Designing a minibinder against a peptidase C39 domain-containing protein

The target is a peptidase C39 domain-containing protein from Acidobacteriaceae.

Target sequence: MKFPEWWTAPEELLDLDGHCGPIAAWSVLNYFGKSFTTAQIISACRHTKRYGVFAVHLAAGLKELGLQVSFHTEPDNDIGSFEMRGYRRLKRLGVPVENAIDLSDLLTLRRRRQIPIVLYDTPSESGHFSIILGTSRGMLRLAEGKLLPREEFIAAWTAPRILRQCVFAWV

Starting binder sequence: MKMTREDFEALVRRVRDDDELAYRAYTLAIVQLPRQGNPELKRLAHEEWRAAAERYRDREEAQ

Predicted structure:
Amino acid sequence: MKFPEWWTAPEELLDLDGHCGPIAAWSVLNYFGKSFTTAQIISACRHTKRYGVFAVHLAAGLKELGLQVSFHTEPDNDIGSFEMRGYRRLKRLGVPVENAIDLSDLLTLRRRRQIPIVLYDTPSESGHFSIILGTSRGMLRLAEGKLLPREEFIAAWTAPRILRQCVFAWV
Amino acid sequence: MKMTREDFEALVRRVRDDDELAYRAYTLAIVQLPRQGNPELKRLAHEEWRAAAERYRDREEAQ
Repeated sequence: MKFPEWWTAPEELLDLDGHCGPIAAWSVLNYFGKSFTTAQIISACRHTKRYGVFAVHLAAGLKELGLQVSFHTEPDNDIGSFEMRGYRRLKRLGVPVENAIDLSDLLTLRRRRQIPIVLYDTPSESGHFSIILGTSRGMLRLAEGKLLPREEFIAAWTAPRILRQCVFAWV
Repeated sequence: MKMTREDFEALVRRVRDDDELAYRAYTLAIVQLPRQGNPELKRLAHEEWRAAAERYRDREEAQ
């Protein structure tokens, strides 16, 4: 199985405001040979124009669309009602919510063929989804085709609003 | 390693005139902050890191 090129995502997804969550979901579903319409993916992720996608709803959406999923996060003391519904979705679906893990543990789980969707800060976005596809000499290879130094990722991933959130997916 | 708020504020003053140095210094500082502990210092450090990242990354993208 091969990971799809990020920019080959359906144009409807590429054109969304806050599109990285739906594109990450599409990428993982496609990698596992699951075919859904863009409308199904957008709805399952609970995408909104205002907020994009919350990681908890991304996890729940992938479970609903037939993947096995786990969600890792630091404790969050500032959960709005829409995000809280995501946690209730996970509970109903039997998706574990686990403590945040260190990058080394994430890379170990990736080697076990679990796919890590990560949320991290960028200068232009307060929360960007990508997928860690591999490593090279202290760099992380991301689904958009860029290399990011591990320390820069860790700084961006540990931000207070990011909480080291990670969604693992597998079959 | 135990960075205090005063240590971080001194770092900010030392690097504020060089966006690339600031970005790199804050990145290293954040990586070394304890996962548990001072949430106010963590917030401050990430605020400064993000501001430096915007200035540094905007310059890189403009080239």

All structures and binding outcomes here come from computation rather than measurement.

1. True or false: R50Y would boost the binder's affinity for the target. False; predicted affinity goes down. From the binder's third helix, Arg50 forms a salt bridge with target Asp121, hydrogen-bonds to the backbone of Thr122 and rests against Ser126. The tyrosine variant has no reliable placement, perhaps because a rigid ring fits this loop poorly.

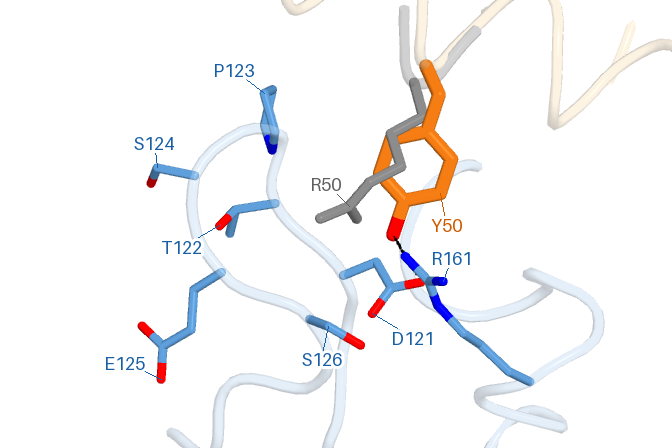
R50Y near target Asp121, Thr122 and Ser126, with the old side chain gray, the new one orange and target residues blue. Only one of the repeated predictions is pictured each time, with dashes for its possible hydrogen bonds; some don't hold up in repeat predictions, and the text doesn't count them.

2. Do R50I and E54L together make the binder–target association less stable? No, predicted stability is about the same. Ile50 gives up arginine's polar bonds and only grazes target Asp121, Thr122 and Pro123, while Leu54, a turn further along, lies against Pro123 as glutamate did. The salt bridge seems dispensable, at least in this pairing. The starting design stays.

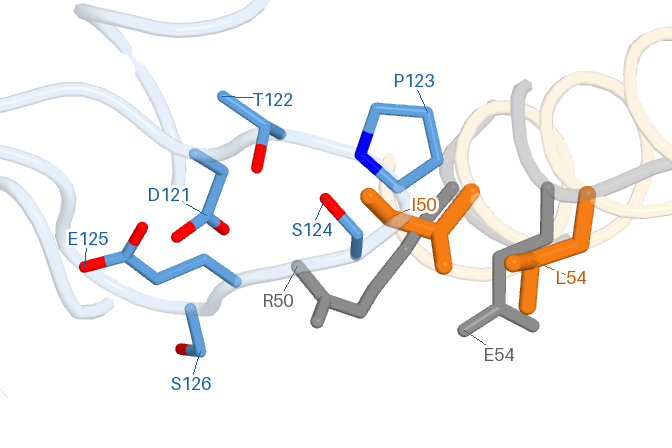
R50I and E54L beside the target loop from Asp121 to Ser126.

3. Do W49Y and A53I make this binder stickier to the target? No, it is predicted to be much less sticky. In the third helix, Trp49 covers target Ala155 and Ala156, and Ala53 meets target Pro123. The variant cannot be placed with confidence. A smaller ring may cover too little, or isoleucine may crowd the proline.

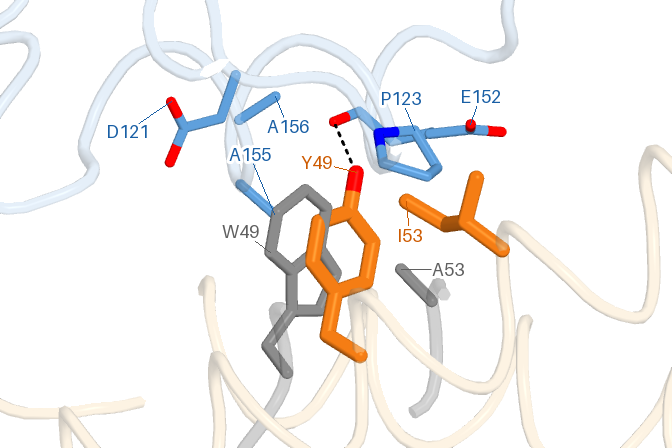
W49Y and A53I with target Pro123, Ala155 and Ala156.

4. True or false: P34Y with R50I would raise affinity. True, predicted affinity rises sharply. Pro34, in the binder's second helix, has no lasting target contact, whereas Tyr34 lies against target Ile154, Thr158 and Arg164 and hydrogen-bonds to Asp102 and Arg164. Ile50 just brushes target Thr122. Binder Leu28 gains contact with target Glu151, and binder Arg57 stops packing on Pro123. The tyrosine's new contacts are a plausible cause, though the substitutions arrive together. This becomes the best design so far.

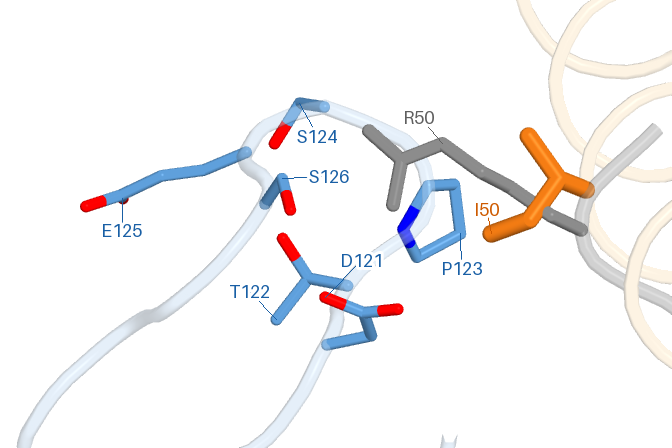
R50I beside target Asp121, Thr122 and Pro123.

5. Do Y34F and W49F make the association less stable? Yes, much less stable in the prediction, with no dependable binding position. Phenylalanine at 34 lacks the hydroxyl for hydrogen bonding to target Asp102 and Arg164, and at 49 it offers less surface to target Ala156. Either loss could be responsible.

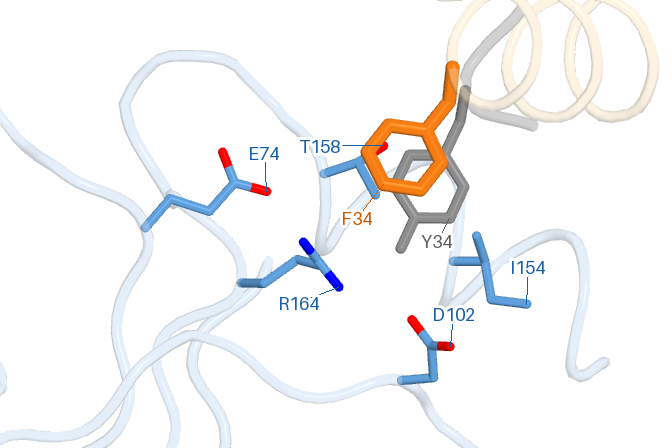
Y34F among target Asp102, Ile154, Thr158 and Arg164.

6. Do Y34V and K42G make the binder stickier? No, the expected binding is far weaker, and its geometry is uncertain. Valine is probably too short to span the target patch that Tyr34 covers. Glycine removes the third-helix lysine that hydrogen-bonds to the backbone of target Thr158, and may also loosen that helix.

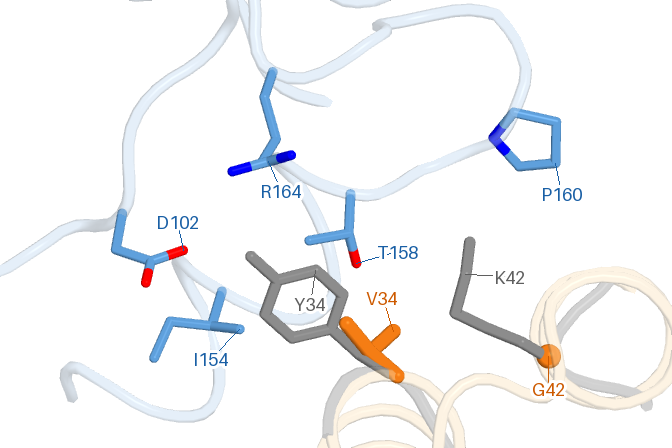
Y34V and K42G laid onto the earlier design's pose, near target Ile154, Thr158 and Arg164.

7. True or false: E54L alone would boost affinity. False; computed affinity falls steeply. Binder Glu54 only skims target Pro123, and the leucine variant finds no convincing position. The contacts do not explain this, especially as the same substitution is tolerated in step 2.

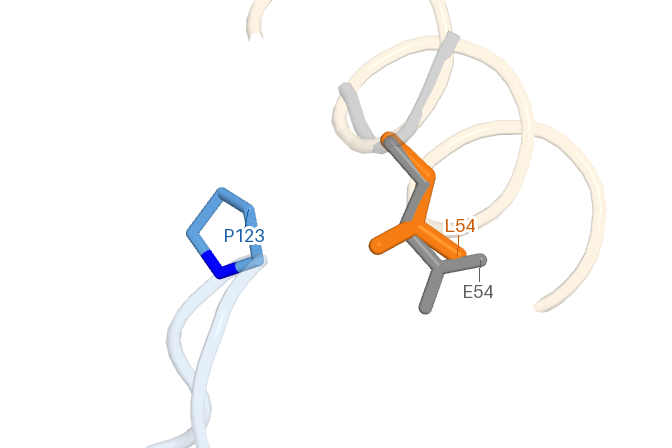
E54L laid onto the earlier design's pose, beside target Pro123.

8. Does K42L make the association less stable? Yes, predicted stability drops greatly. Binder Lys42 donates a hydrogen bond to the backbone of target Thr158, while leucine holds no steady contact at all. With nothing else changed, this suggests that the site needs lysine's reach and charged tip.

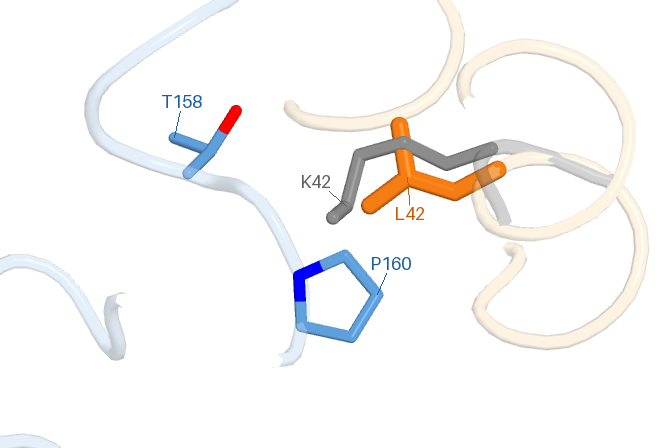
K42L near target Thr158 and Pro160.

9. Does A53L make the binder stickier? No, it is modelled as less sticky. Leucine sits against target Pro123 as alanine does, and binder Ile50 now reaches that proline too, but binder Leu28 loses target Glu151. The extra bulk may nudge the binder away from its best fit.

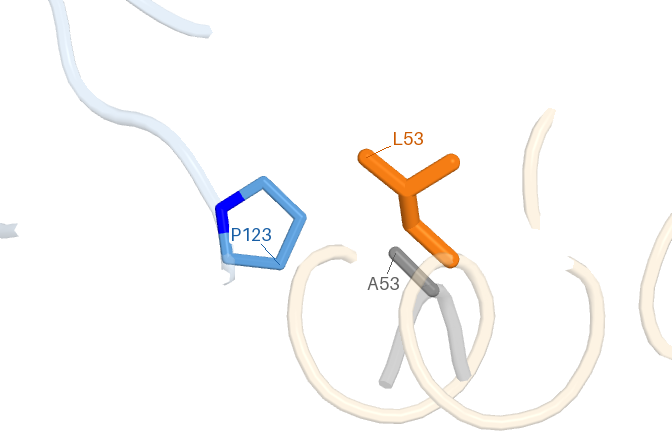
A53L beside target Pro123.

10. True or false: I30Y with A53Y would increase affinity. False; predicted affinity is far lower, with no trustworthy arrangement of the complex. Ile30, in the binder's second helix, rests on target Ala155, and binder Ala53 on target Pro123. Both are close nonpolar contacts that may lack room for an aromatic ring.

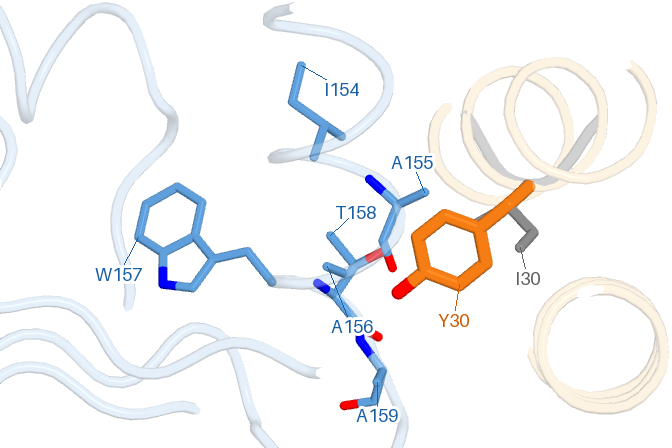
I30Y laid onto the earlier design's pose, near target Ile154, Ala155 and Thr158.

11. Do Y23M and I30Y make the association less stable? Yes, the computed complex is far less stable and has no well-defined pose. Tyr23, in the second helix, both touches and hydrogen-bonds to target Glu152, and methionine cannot supply that bond. Tyrosine at 30 may again crowd target Ala155, but the two effects cannot be separated.

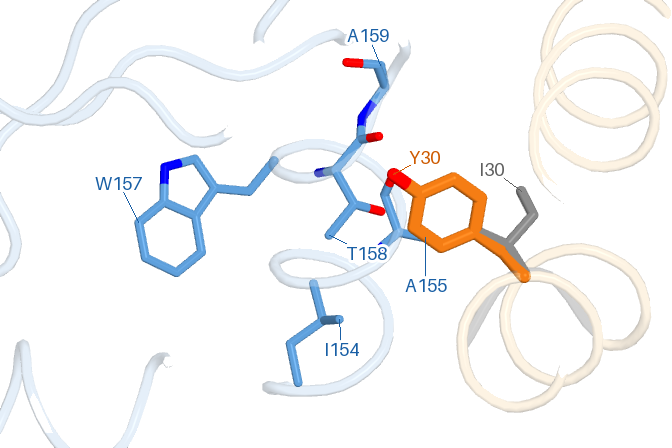
I30Y laid onto the earlier design's pose, beside target Ala155 and its neighbours.

12. Does A53G make the binder stickier? Yes, it is predicted to be stickier. Glycine itself hardly meets target Pro123, yet binder Trp49 gains contacts with target Thr122 and Pro123, and binder Ile50 settles against Thr122. Removing a methyl group seems to let the target loop approach these larger neighbours, which fits the setback with leucine. This is now the best design so far.

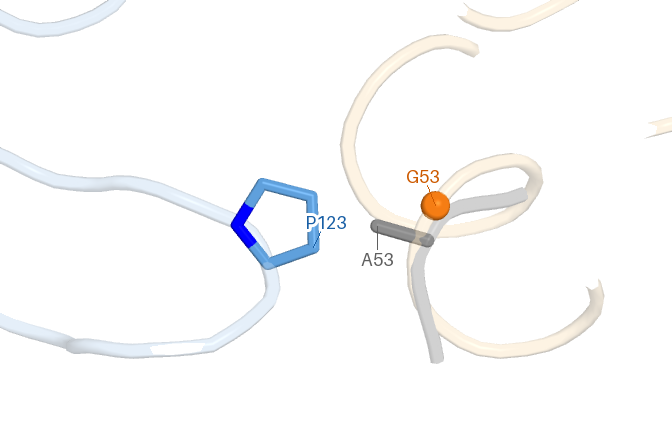
A53G beside target Pro123.

13. True or false: K42M with E54G would boost affinity. False; predicted affinity drops a long way. Met42 touches target Thr158 without lysine's hydrogen bond, and Gly54 loses glutamate's faint contact with target Pro123. The binder shifts: its Tyr56 meets target Leu148, while its Tyr23 leaves Pro123 and its Trp49 leaves both Thr122 and Pro123. A lost polar anchor or a more flexible helix could underlie the movement.

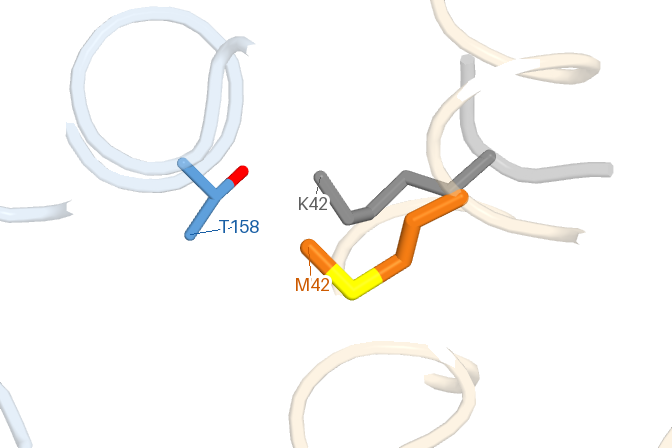
K42M beside target Thr158.

14. Do I30A and K42A make the association less stable? Yes, far less stable by prediction, and the binder's placement is unreliable. Alanine at 30 offers little to pack against target Ala155, and at 42 it cannot bond to the backbone of target Thr158. The latter echoes step 8, though either may contribute.

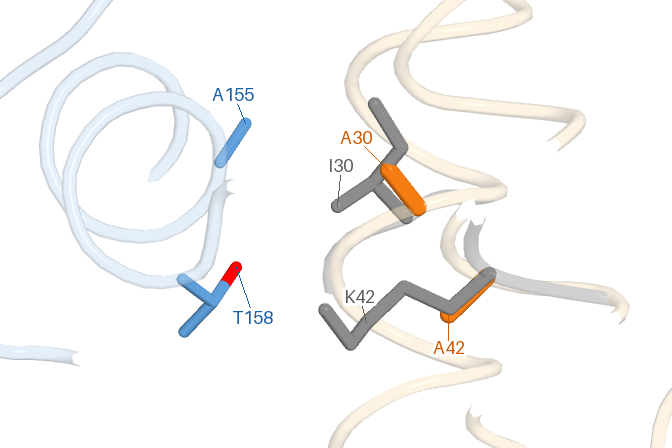
I30A and K42A laid onto the earlier design's pose, with target Ala155 and Thr158.

15. Do I30V and K42G make the binder stickier? No, it is expected to be far less sticky, again without a settled pose. Valine trims just one carbon from the side chain facing target Ala155, but glycine removes the whole link to target Thr158. This pairing cannot tell us whether valine alone would be tolerated.

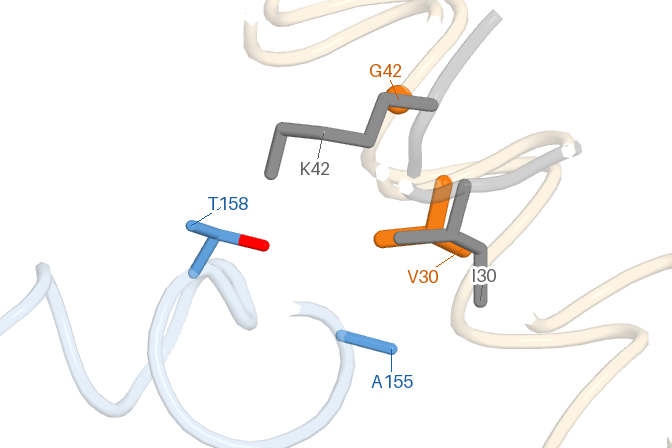
I30V and K42G with target Ala155 and Thr158.

16. True or false: E54L with E60R would raise affinity. True, predicted affinity goes up. Leu54 packs against target Pro123, which glutamate only skims, while position 60, late in the third helix, has no steady target contact before or after. Binder Lys42 gains a salt bridge to target Glu74, although binder Tyr34 and Arg57 lose hydrogen bonds to target Arg164 and the Pro123 backbone, respectively. Given step 7, leucine's effect appears to depend on its surroundings, perhaps Gly53 or the charge reversal at 60. Both substitutions join the best design so far.

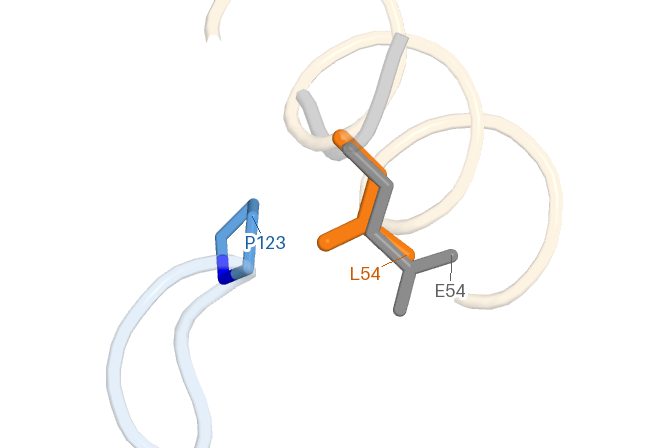
E54L beside target Pro123.

17. Do V31A and Y34F make the association less stable? Yes, modelled stability falls sharply. In the second helix, Val31 rests on target Glu151 and Ile154, and alanine keeps neither contact. Phe34 retains target Thr158 and Arg164 but loses Ile154, and the salt bridge from binder Lys42 to target Glu74 disappears. Leaving Ile154 uncovered from both positions may be the cost.

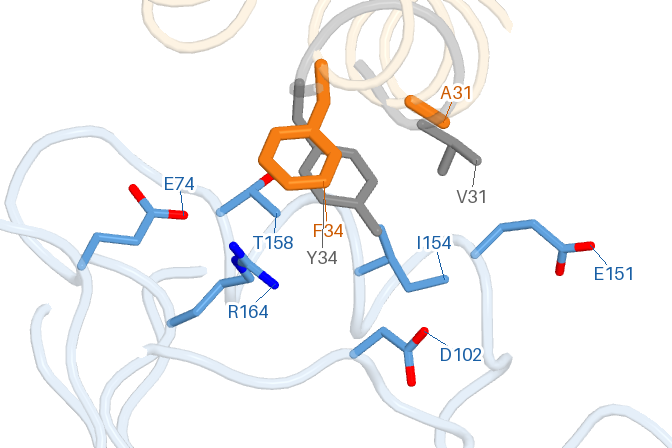
V31A and Y34F near target Glu151, Ile154, Thr158 and Arg164.

18. Does W49V make the binder stickier? No, it is predicted to be far less sticky, with no credible pose. Binder Trp49 spans target Thr122 and Pro123 on a loop and Ala155 and Ala156 on a helix. Valine is presumably much too small to bridge the two.

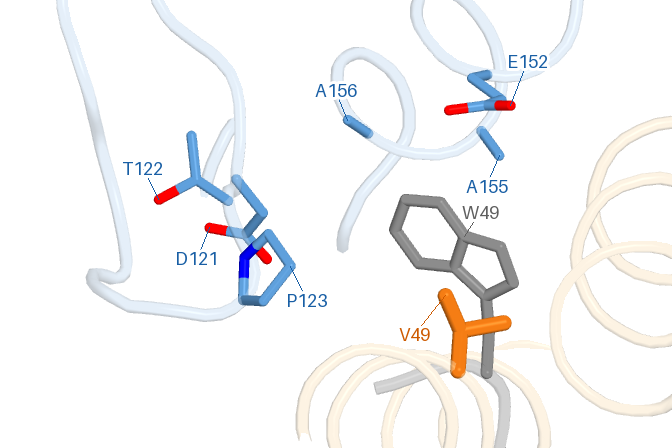
W49V among target Thr122, Pro123, Ala155 and Ala156.

19. True or false: Y34Q would boost affinity. False; predicted affinity declines. Glutamine keeps target Thr158 but gives up tyrosine's packing on Ile154 and Arg164, and binder Lys42 loses its salt bridge to target Glu74. A flexible polar chain seems a poor replacement for the broad ring.

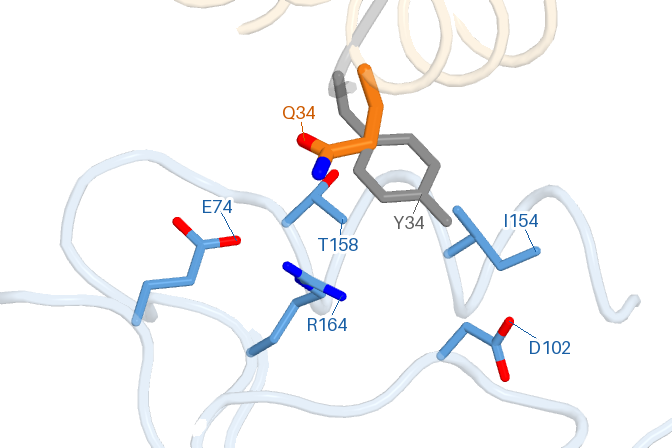
Y34Q near target Glu74, Ile154, Thr158 and Arg164.

The best design overall comes from step 16 and carries P34Y, R50I, A53G, E54L and E60R. It is predicted to bind far better than the starting design, with a confidently modelled interface.

Final binder sequence: MKMTREDFEALVRRVRDDDELAYRAYTLAIVQLYRQGNPELKRLAHEEWIAAGLRYRDRREAQ

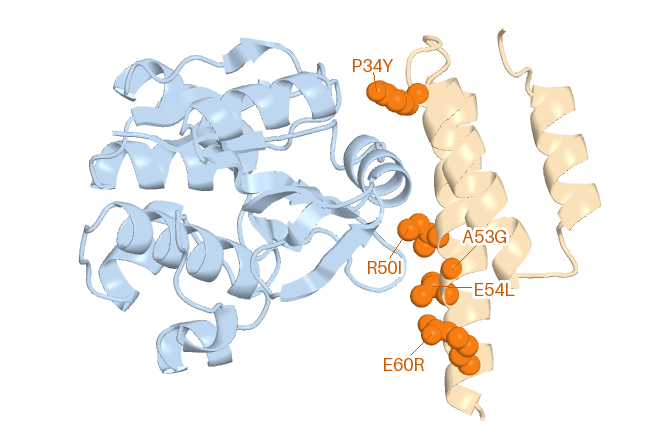
The final complex, with the target pale blue, the binder pale orange and the side chains that differ from the start as orange spheres.

What does this target want from a binder? The predictions favor tryptophan at binder position 49, bridging the target's Thr122–Pro123 loop and Ala155–Ala156; tyrosine at 34, covering target Ile154, Thr158 and Arg164; and lysine at 42, reaching target Glu74 and the Thr158 backbone. Around target Pro123 they favor glycine at 53, flanked by nonpolar Ile50 and Leu54, although the leucine comes out ahead only in a design that also has Gly53 and Arg60.

They also favor keeping binder Tyr23 on target Glu152, Ile30 on Ala155, and Val31 on Glu151 and Ile154, though these positions are changed only in pairs. The changes they argue against are a smaller side chain at 34 or 49, an uncharged one at 42, tyrosine at 50 and added bulk at 53.